Mutations in a minibinder against an ATP-binding protein from Lactobacillus

Target sequence: MSFMEHQVLGYKSPLYGRKTGQFKIRPFDIFNTKKMLPQVNEEYLLAYYGITDGIPQYLSFIDQNKSVEENVQEMFLNQNAPLQNEPNVLLQEELRKPATYFSILSTLAHGKSKSTQISQAIGMSNGSSISAYLNNLIDLEIIERKQPIFENSPKKAIYAFKDNMFKFWFKFIAEAQDQIALERTKGILIGHYG

Starting binder sequence: MLNYSIPLFEGPPPRGQKRVATLTLEVSDSGEAKVTVKLATKSKAEQKLAKSIAKKLKAKASKAKDEADVEVAIMQMKGEWRRGIRKLQQ

Here is the predicted structure of the unmutated complex.
């Protein structure tokens, strides 16, 4: 059973509520998120809602007595953080060639929004290959395709993150994890000679 | 009637963490809540924590005005469980 199926099927699936004895909780709206985190101010509430997209499991990792930065450290960055590799885990369970999807999402997070731009940025010379990857990400509700109102050509479409946790992770967490890895390498060299 | 099966694990995700207990929450149409604890650990400290969480869950679920309140209570208690089990491991 995939982690993504549990999260993706939890909010609008017609099958979600029909399984007797199987427990699933749909994503919370902002009002139920406030009920979940009654001690945080509005600024922190909006930050946590933007990070978690109201997913109850992610909200349950938040300690209301800590700052947003401390919670991000504990959720994503510290050793054995529960969401440290969440996008990679979810992609590996649902898709073949997770490295390609990771590259696509990284490119999207850094401002490329059209399929030709993304394909060029990741070195994919066959345009038909990028369509299959993008469609799979759309099917998983990680990204969405936006068609300009006055434009009928599919190649004019732009892509954006639909899942806010993936958006947050690729924009901020991936870079922070790379910096931590760099600091660990420097620490090993210092420890060896110091 | 609302019926929830709430597993409590020794650690946070990813998958494969050892199950410590399972809570079964039943909320009648009249709003009465019942929580049953099925233990899967011999640790007295873990058992005590699981029973404490169950008692709090029952109290919160009994005050719920709708299903969303019950779901919020469940997730708050899972968060409290996680913080409590981490303290036992220190």
């Amino acid at each position: 059973m995939s982690f993504m199926e549990h999260q993706v099927l939890g909010y609008k699936s017609p099958l979600y509520g029909r399984k007797t004895g199987q427990f699933k909780i749909r994503p919370f709206d902002i009002f139920n998120t406030k009920k979940m985190l009654p001690q945080v101010n509005e600024e922190y509430l909006l930050a946590y809602y933007g990070i978690t997209d109201g997913i109850p499991q992610y909200l349950s990792f938040i300690d209301q007595n800590k700052s947003v930065e401390e919670n991000v450290q504990e959720m994503f960055l510290n050793q054995n953080a529960p969401l440290q590799n969440e996008p990679n885990v979810l992609l590996q369970e649902e898709l073949r060639k997770p490295a390609t999807y990771f590259s696509i999402l990284s490119t999207l997070a850094h401002g490329k929004s059209k399929s030709t731009q993304i394909s060029q940025a990741i070195g994919m010379s066959n345009g038909s290959s990028i369509s299959a990857y993008l469609n799979n990400l759309i099917d998983l509700e990680i990204i969405e395709r936006k068609q300009p109102i006055f434009e009928n050509s599919p190649k004019k479409a732009i892509y954006a993150f639909k899942d806010n946790m993936f958006k947050f992770w690729f924009k901020f967490i991936a870079e922070a994890q790379d910096q931590i890895a760099l600091e660990r390498t420097k620490g090993i060299l210092i420890g060896h000679y110091g | 009637m609302l019926n929830y099966s709430i597993p409590l694990f020794e650690g946070p995700p990813p998958r494969g963490q050892k199950r410590v207990a399972t809570l079964t929450l039943e909320v009648s149409d009249s709003g009465e809540a019942k929580v049953t604890v099925k233990l899967a650990t011999k640790s007295k400290a873990e058992q005590k924590l699981a029973k404490s969480i169950a008692k709090k869950l029952k109290a919160k679920a009994s005050k719920a005005k709708d299903e969303a309140d019950v779901e919020v209570a469940i997730m708050q208690m899972k968060g409290e469980w996680r913080r409590g089990i981490r303290k036992l491991q220190q």

All structures and binding outcomes described here were computed, not measured.

Trial 1. The starting design, as the first parent, received Y4->F/M75->S. Y4, on the binder's first strand, lay against target F23, while M75, on its second helix, nestled among target I25, F28, M36 and P56. With these mutations, the binder was predicted to bind far less avidly, and it could not be placed reliably on the target. Serine would leave that hydrophobic patch largely unfilled, although the loss of the tyrosine hydroxyl may also have mattered.

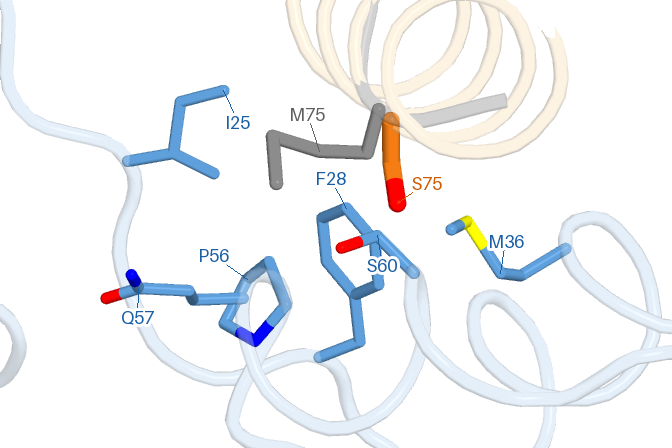
M75->S overlaid on the parent's pose near target I25, F28, M36 and P56, with the old side chain gray, the new one orange and target residues blue. Here and below, any dashes link polar atoms that lie close in one sampled model; the text goes by what most predictions agree on, which may be fewer bonds.

Trial 2. R83->H replaced a second-helix arginine that hydrogen-bonded to the backbone of target I62 and rested against D63. Compared with the parent, the variant's predicted binding was judged much worse, and no dependable complex emerged. Histidine is shorter and its ring more rigid, so it probably could not follow the arginine's path to this target loop.

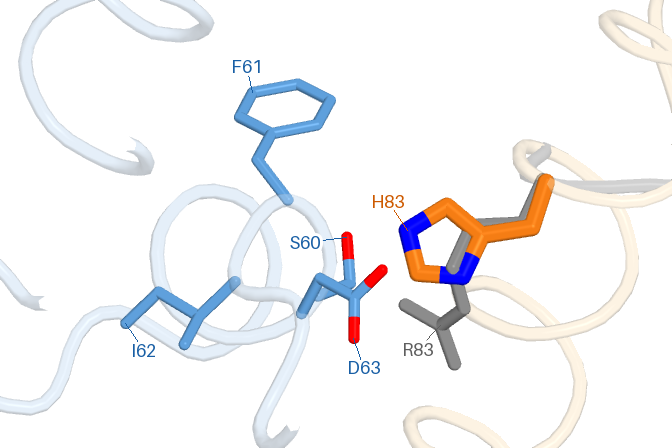
R83->H overlaid on the parent's pose, with target S60, F61, I62 and D63.

Trial 3. E71->K reversed the charge of a second-helix residue that leaned on target I25 and F28. Here predicted binding fell steeply, and the binder's position became uncertain. The glutamate's contacts were with nonpolar residues, but target I25 is flanked by K24 and R26, so a lysine may have been repelled by nearby positive charge.

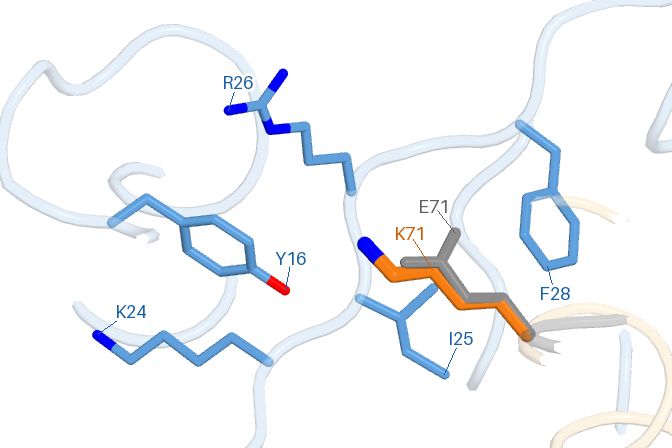
E71->K overlaid on the parent's pose, with target K24, I25, R26 and F28.

Trial 4. P13->A removed a proline from a binder loop that just grazed target Q57 and P82. Against the target, this form was predicted to perform on a par with the parent, and it was not kept. The alanine made no persistent contact, which suggested that neither the proline's light touch nor its stiffening of the loop counted for much.

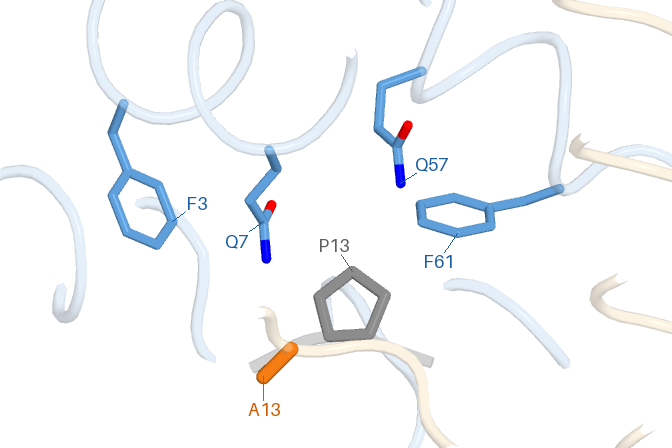
P13->A, with target Q57 and F61 among the residues drawn.

Trial 5. Y4->I/Q76->W altered the tyrosine lying against target F23 and a second-helix glutamine. Q76 hydrogen-bonded to the backbone of target K35 and M36 and also pressed against M36. With this pair, the binder ranked far below the parent in predicted binding, without a credible docked arrangement. A bulky indole could hardly reproduce the amide's backbone bonds, but the aromatic ring at position 4 went too, so the blame could not be assigned.

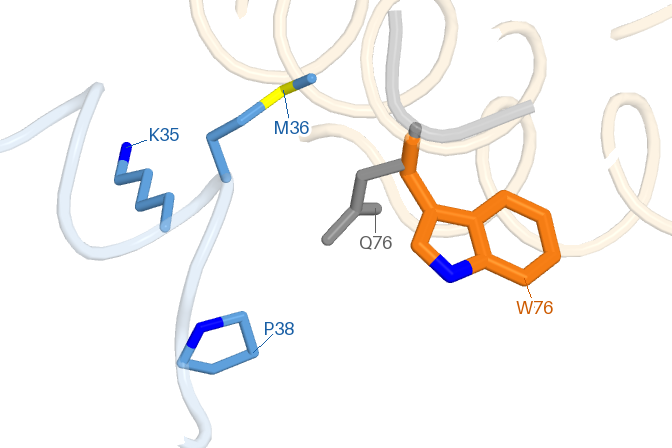
Q76->W overlaid on the parent's pose, with target K35, M36 and P38.

Trial 6. S5->Q/A68->I changed a first-strand serine with no lasting target contact and a second-helix alanine that only brushed target N32. With both mutations, the binder was expected to bind more avidly, and it became the new parent. I68 now sat firmly against N32 and Q5 lightly touched target F23, while binder M75 lost its contact with target F28. The larger isoleucine plausibly filled space that alanine had left open, although neither mutation was tested alone.

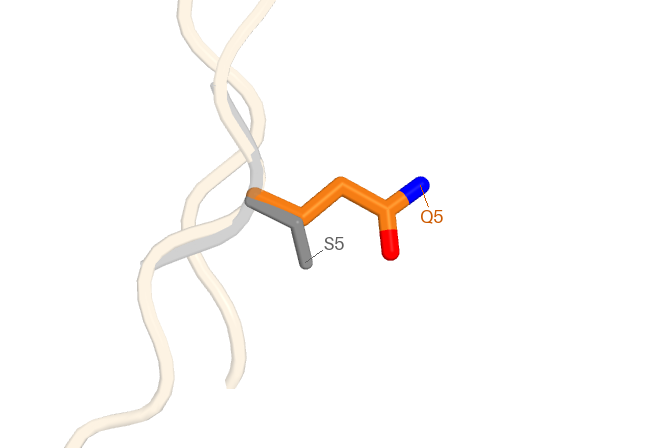
S5->Q, with no target residue close enough to be drawn.

Trial 7. Q17->L/V72->T paired a loop glutamine that had no regular hold on the target with a second-helix valine tucked against target F28, K35 and M36. When this variant was compared with the parent, its computed binding was far poorer, and no trustworthy binding mode was found. Suspicion fell on position 72, where threonine would put a hydroxyl among largely nonpolar groups, but this pair could not settle the matter.

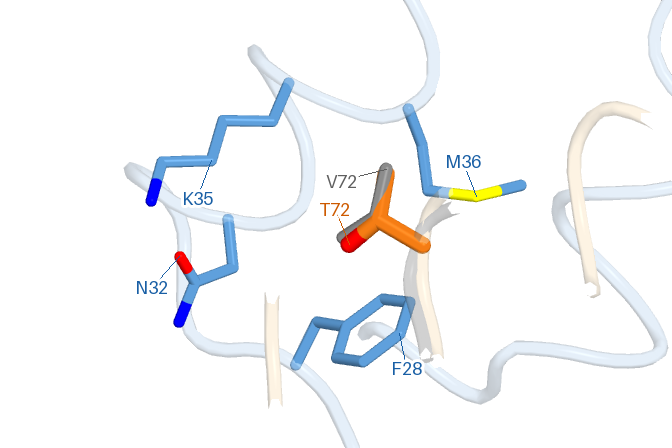
V72->T overlaid on the parent's pose, with target F28, N32, K35 and M36.

Trial 8. K78->L replaced a second-helix lysine that made no consistent contact with the target. Predicted binding improved, and the mutation was carried forward in the new parent. L78 made only a glancing contact with target V8. Trading a charge for a hydrophobic, helix-favoring side chain may have suited this edge of the interface or steadied the helix, but so light a contact did not fully explain the gain.

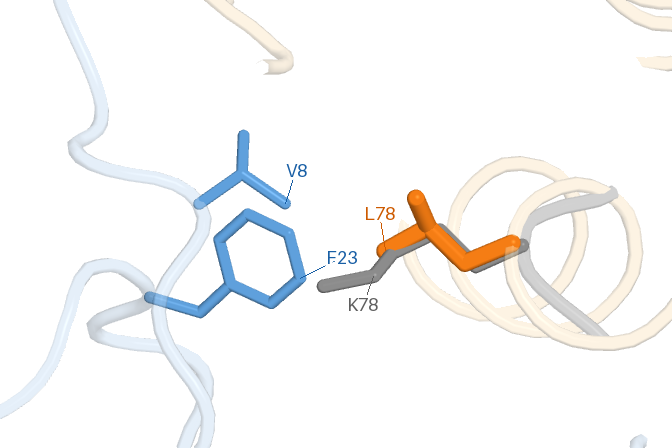
K78->L, with target V8 and F23.

Trial 9. M1->T/E71->L changed the binder's first residue, which skimmed target M4, and the glutamate lying against target I25 and F28. This form was predicted to perform worse than the parent. The binder shifted, T1 had no stable contact, and L71 retained I25 but not F28. Hydrophobic neighbors evidently did not guarantee a gain from leucine. Position 71 may prefer a polar tip, though the change at position 1 could have contributed.

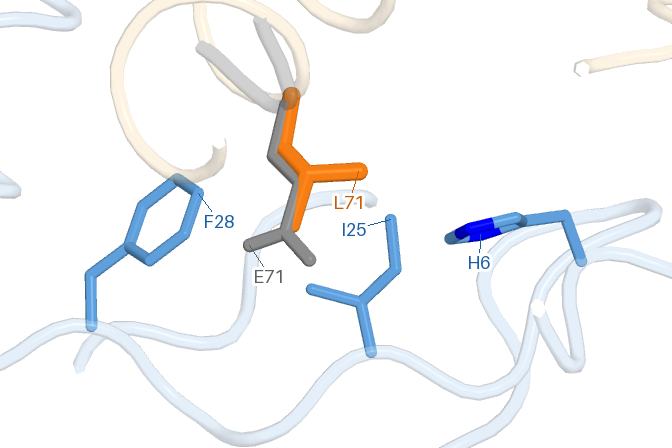
E71->L, with target H6, I25 and F28.

Trial 10. V72->T was now made alone, at the valine seated against target F28, K35 and M36. With it, the binder fell far below the parent in the predicted ranking and had no well-defined placement. This mutation was therefore damaging without Q17->L. Threonine has nearly the shape of valine, so the likely cause was polarity: burying a hydroxyl costs energy unless it finds a hydrogen-bonding partner.

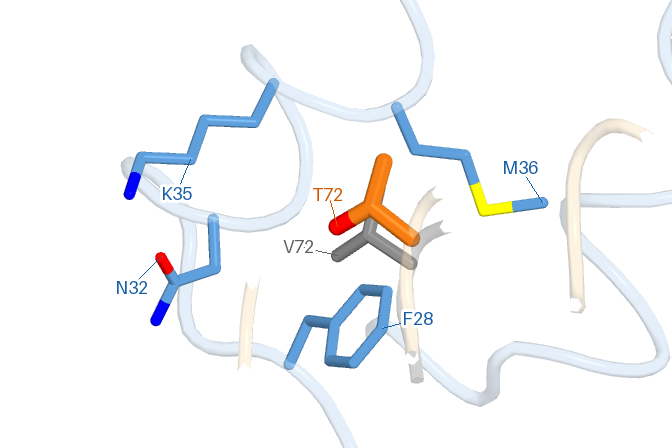
V72->T, with target F28, N32, K35 and M36.

Trial 11. I6->W enlarged a first-strand residue that made only faint contact with target V8. With tryptophan there, the binder was expected to bind less avidly than the parent. W6 did lie against target F23, but the binder as a whole moved. The large ring may have gained its aromatic contact at the expense of a better fit elsewhere.

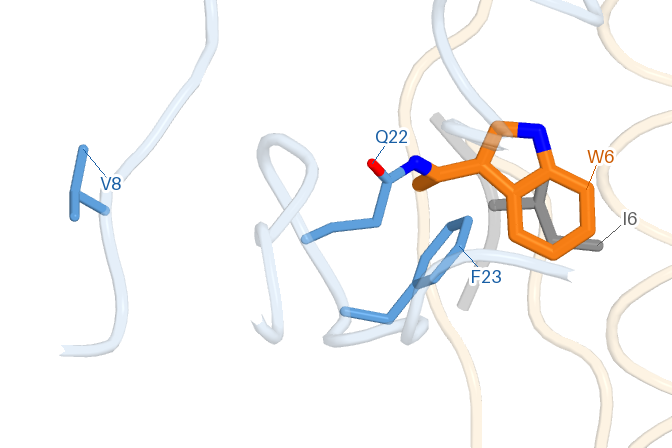
I6->W, with target V8, Q22 and F23.

Trial 12. V72->I/R82->H changed two second-helix residues. V72 contacted target F28, K35 and M36, while R82 hydrogen-bonded to target S60 and lay against F61. The variant's predicted binding was judged better, and it took over as the parent. I72 kept the valine's partners and added N32, and H82 kept F61 without the bond to S60. As the binder resettled, its P12 gained contact with F61 and its R86 lost a salt bridge to target E74. Isoleucine's extra carbon probably filled the hydrophobic site more completely, but the histidine or the repositioning could also have supplied the gain.

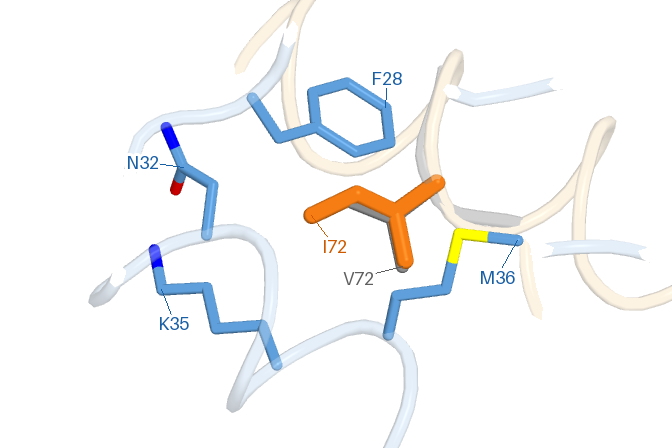
V72->I, with target F28, N32, K35 and M36.

Trial 13. I72->W put a much larger side chain where isoleucine met target F28, N32, K35 and M36. Binding, as modelled, dropped sharply, and no convincing complex was obtained. Taken with the valine, isoleucine and threonine results, this suggested a site that is selective for size as well as hydrophobicity, with too little room for an indole.

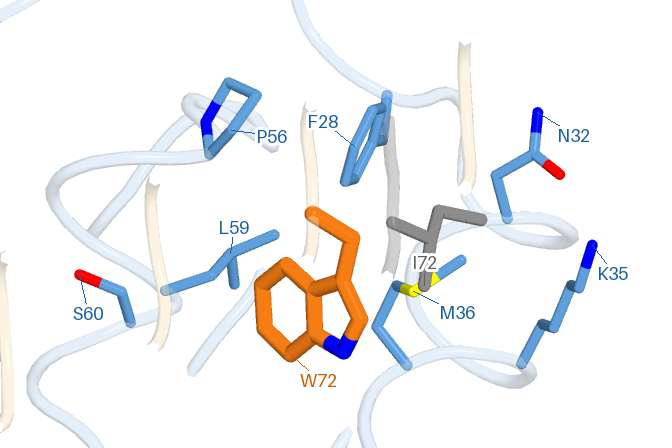
I72->W overlaid on the parent's pose, with target F28, N32, K35, M36 and P56.

Trial 14. P12->I/E67->N replaced a loop proline resting on target F61 and P82, along with a second-helix glutamate that did not regularly reach the target. This form was predicted to perform about as well as the parent, which was retained. I12 held on to P82 but lost F61, and N67 remained uninvolved. The loop's contact with F61 thus seemed dispensable, at least in this combination.

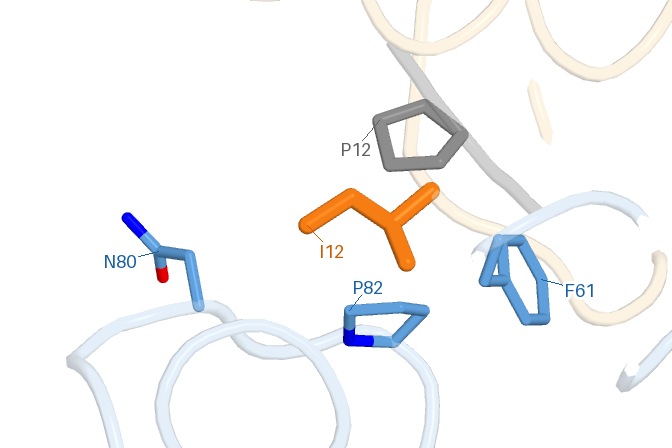
P12->I, with target F61, N80 and P82.

Trial 15. E67->V/R83->Q changed the same uninvolved glutamate and the arginine, which in this parent hydrogen-bonded to the backbone of target S60 and I62 and lay against D63. The binder ranked alongside the parent in predicted binding, and neither mutation was adopted. V67 made no lasting contact, and Q83 kept D63 but lost the hydrogen bonds. The binder shifted, so that its E71 regained target F28, its R86 again paired with target E74, and its Y4 left target F23. Those gains may have offset the losses. Flexible glutamine may also fit where histidine did not, although the two were tried in different parents.

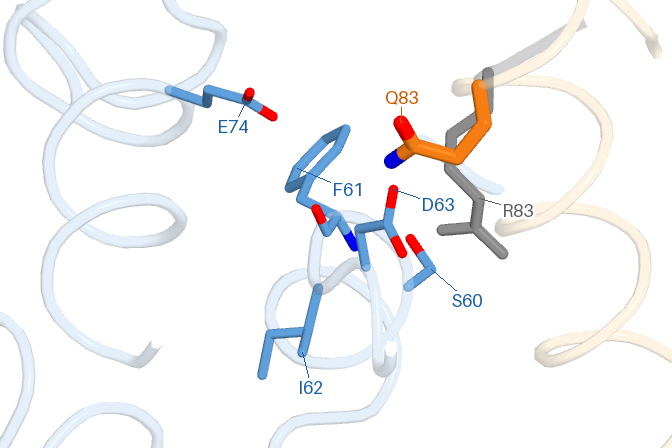
R83->Q, with target S60, I62, D63 and E74.

Trial 16. Q5->E/E71->N altered a strand glutamine that by now had no steady target contact and the glutamate resting on target I25. With these mutations, the binder was expected to bind much as before, so the parent stayed. In a shifted complex, E5 brushed target Q22 and N71 touched both I25 and F28. A neutral polar residue seemed acceptable at position 71, implying that the negative charge was not essential.

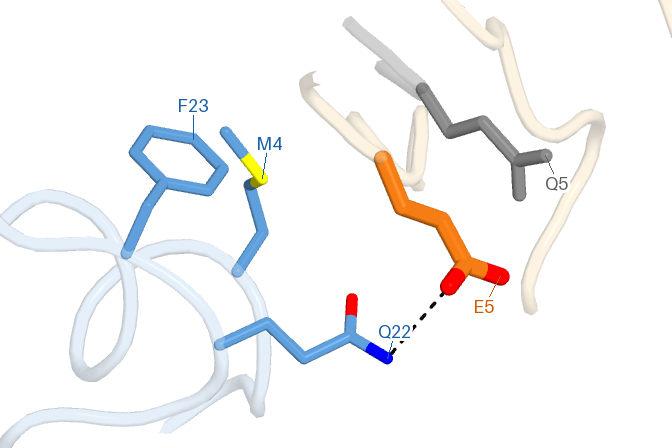
Q5->E, with target M4, Q22 and F23.

Trial 17. I72->E/Q76->Y changed the isoleucine held by target F28, N32, K35 and M36 and the glutamine bonded to the backbone of K35 and M36. Set against the parent, the variant's computed binding was much worse, and its position on the target was unresolved. Either mutation could have sufficed, since glutamate would bury a charge where even a hydroxyl was poorly tolerated, and tyrosine lacks the amide that made the backbone bonds.

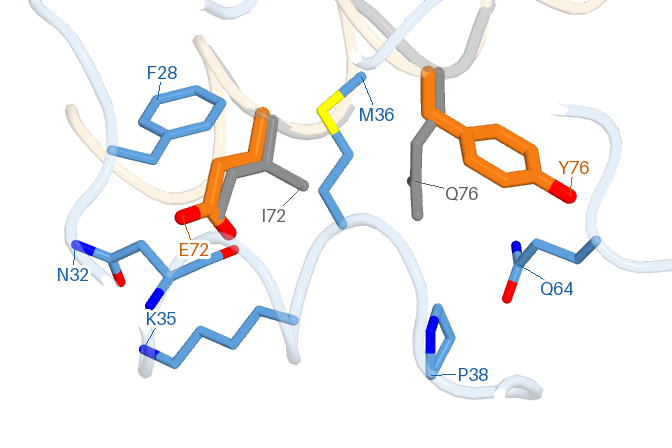
I72->E/Q76->Y overlaid on the parent's pose, with target F28, N32, K35, M36 and P38.

Trial 18. E71->D shortened the acidic side chain lying against target I25. Predicted binding stayed about where it was, and the parent was kept. The binder moved, with D71 touching target I25 and F28, binder M75 gaining target Q57, and binder I72 losing target N32. Side-chain length apparently mattered little here, as long as the residue was polar and not positively charged.

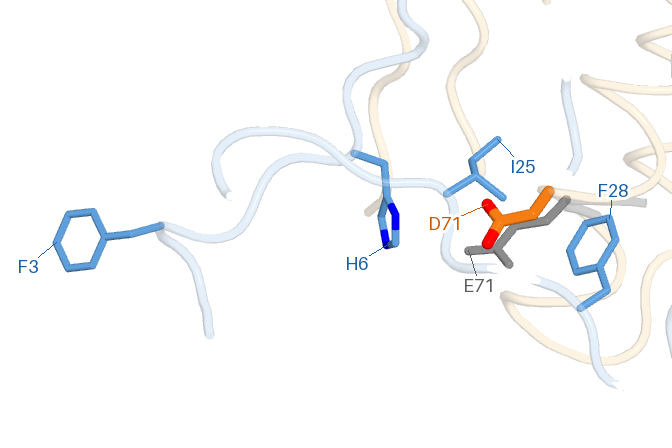
E71->D, with target H6, I25 and F28.

The best design was the one from trial 12, which carried S5->Q/A68->I/V72->I/K78->L/R82->H. Its predicted binding was far better than that of the starting design, and its interface was modelled with confidence.

Final binder sequence: MLNYQIPLFEGPPPRGQKRVATLTLEVSDSGEAKVTVKLATKSKAEQKLAKSIAKKLKAKASKAKDEIDVEIAIMQMLGEWHRGIRKLQQ

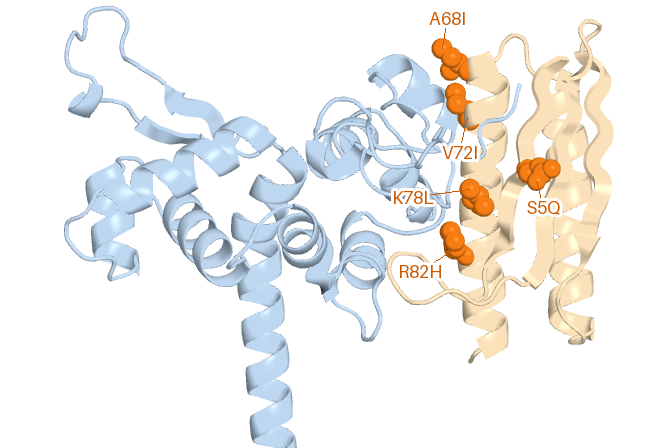
The final complex, with the target pale blue, the binder pale orange and the side chains that differ from the start as orange spheres.

The predictions favored a binder whose second helix covered the target's hydrophobic patch around I25, F28, M36 and P56. Binder position 72 needed a medium-sized aliphatic residue, valine or isoleucine, and fared badly with threonine or tryptophan. Beside it, M75 contacted target V8, I25, M36 and P56, Q76 bonded to the backbone of target K35 and M36, and D69 formed a salt bridge with K35. All three looked worth preserving, although M75 and Q76 were changed only alongside other mutations and D69 was never varied.

Farther along the helix, the models favored a long, flexible polar residue at binder position 83, near target S60, I62 and D63, while histidine served at 82 against target F61. Position 71 accepted glutamate, aspartate or asparagine. At the margins, leucine was favored over lysine at 78, and isoleucine at 68 was part of an improved pair. Binder Y4 lay against target F23, though its own importance was not established, and positions 12, 13 and 67 tolerated the changes tried. The predictions argued against polarity or great bulk at 72, lysine at 71, histidine at 83 and tryptophan at 6, and less directly against large aromatics at 76.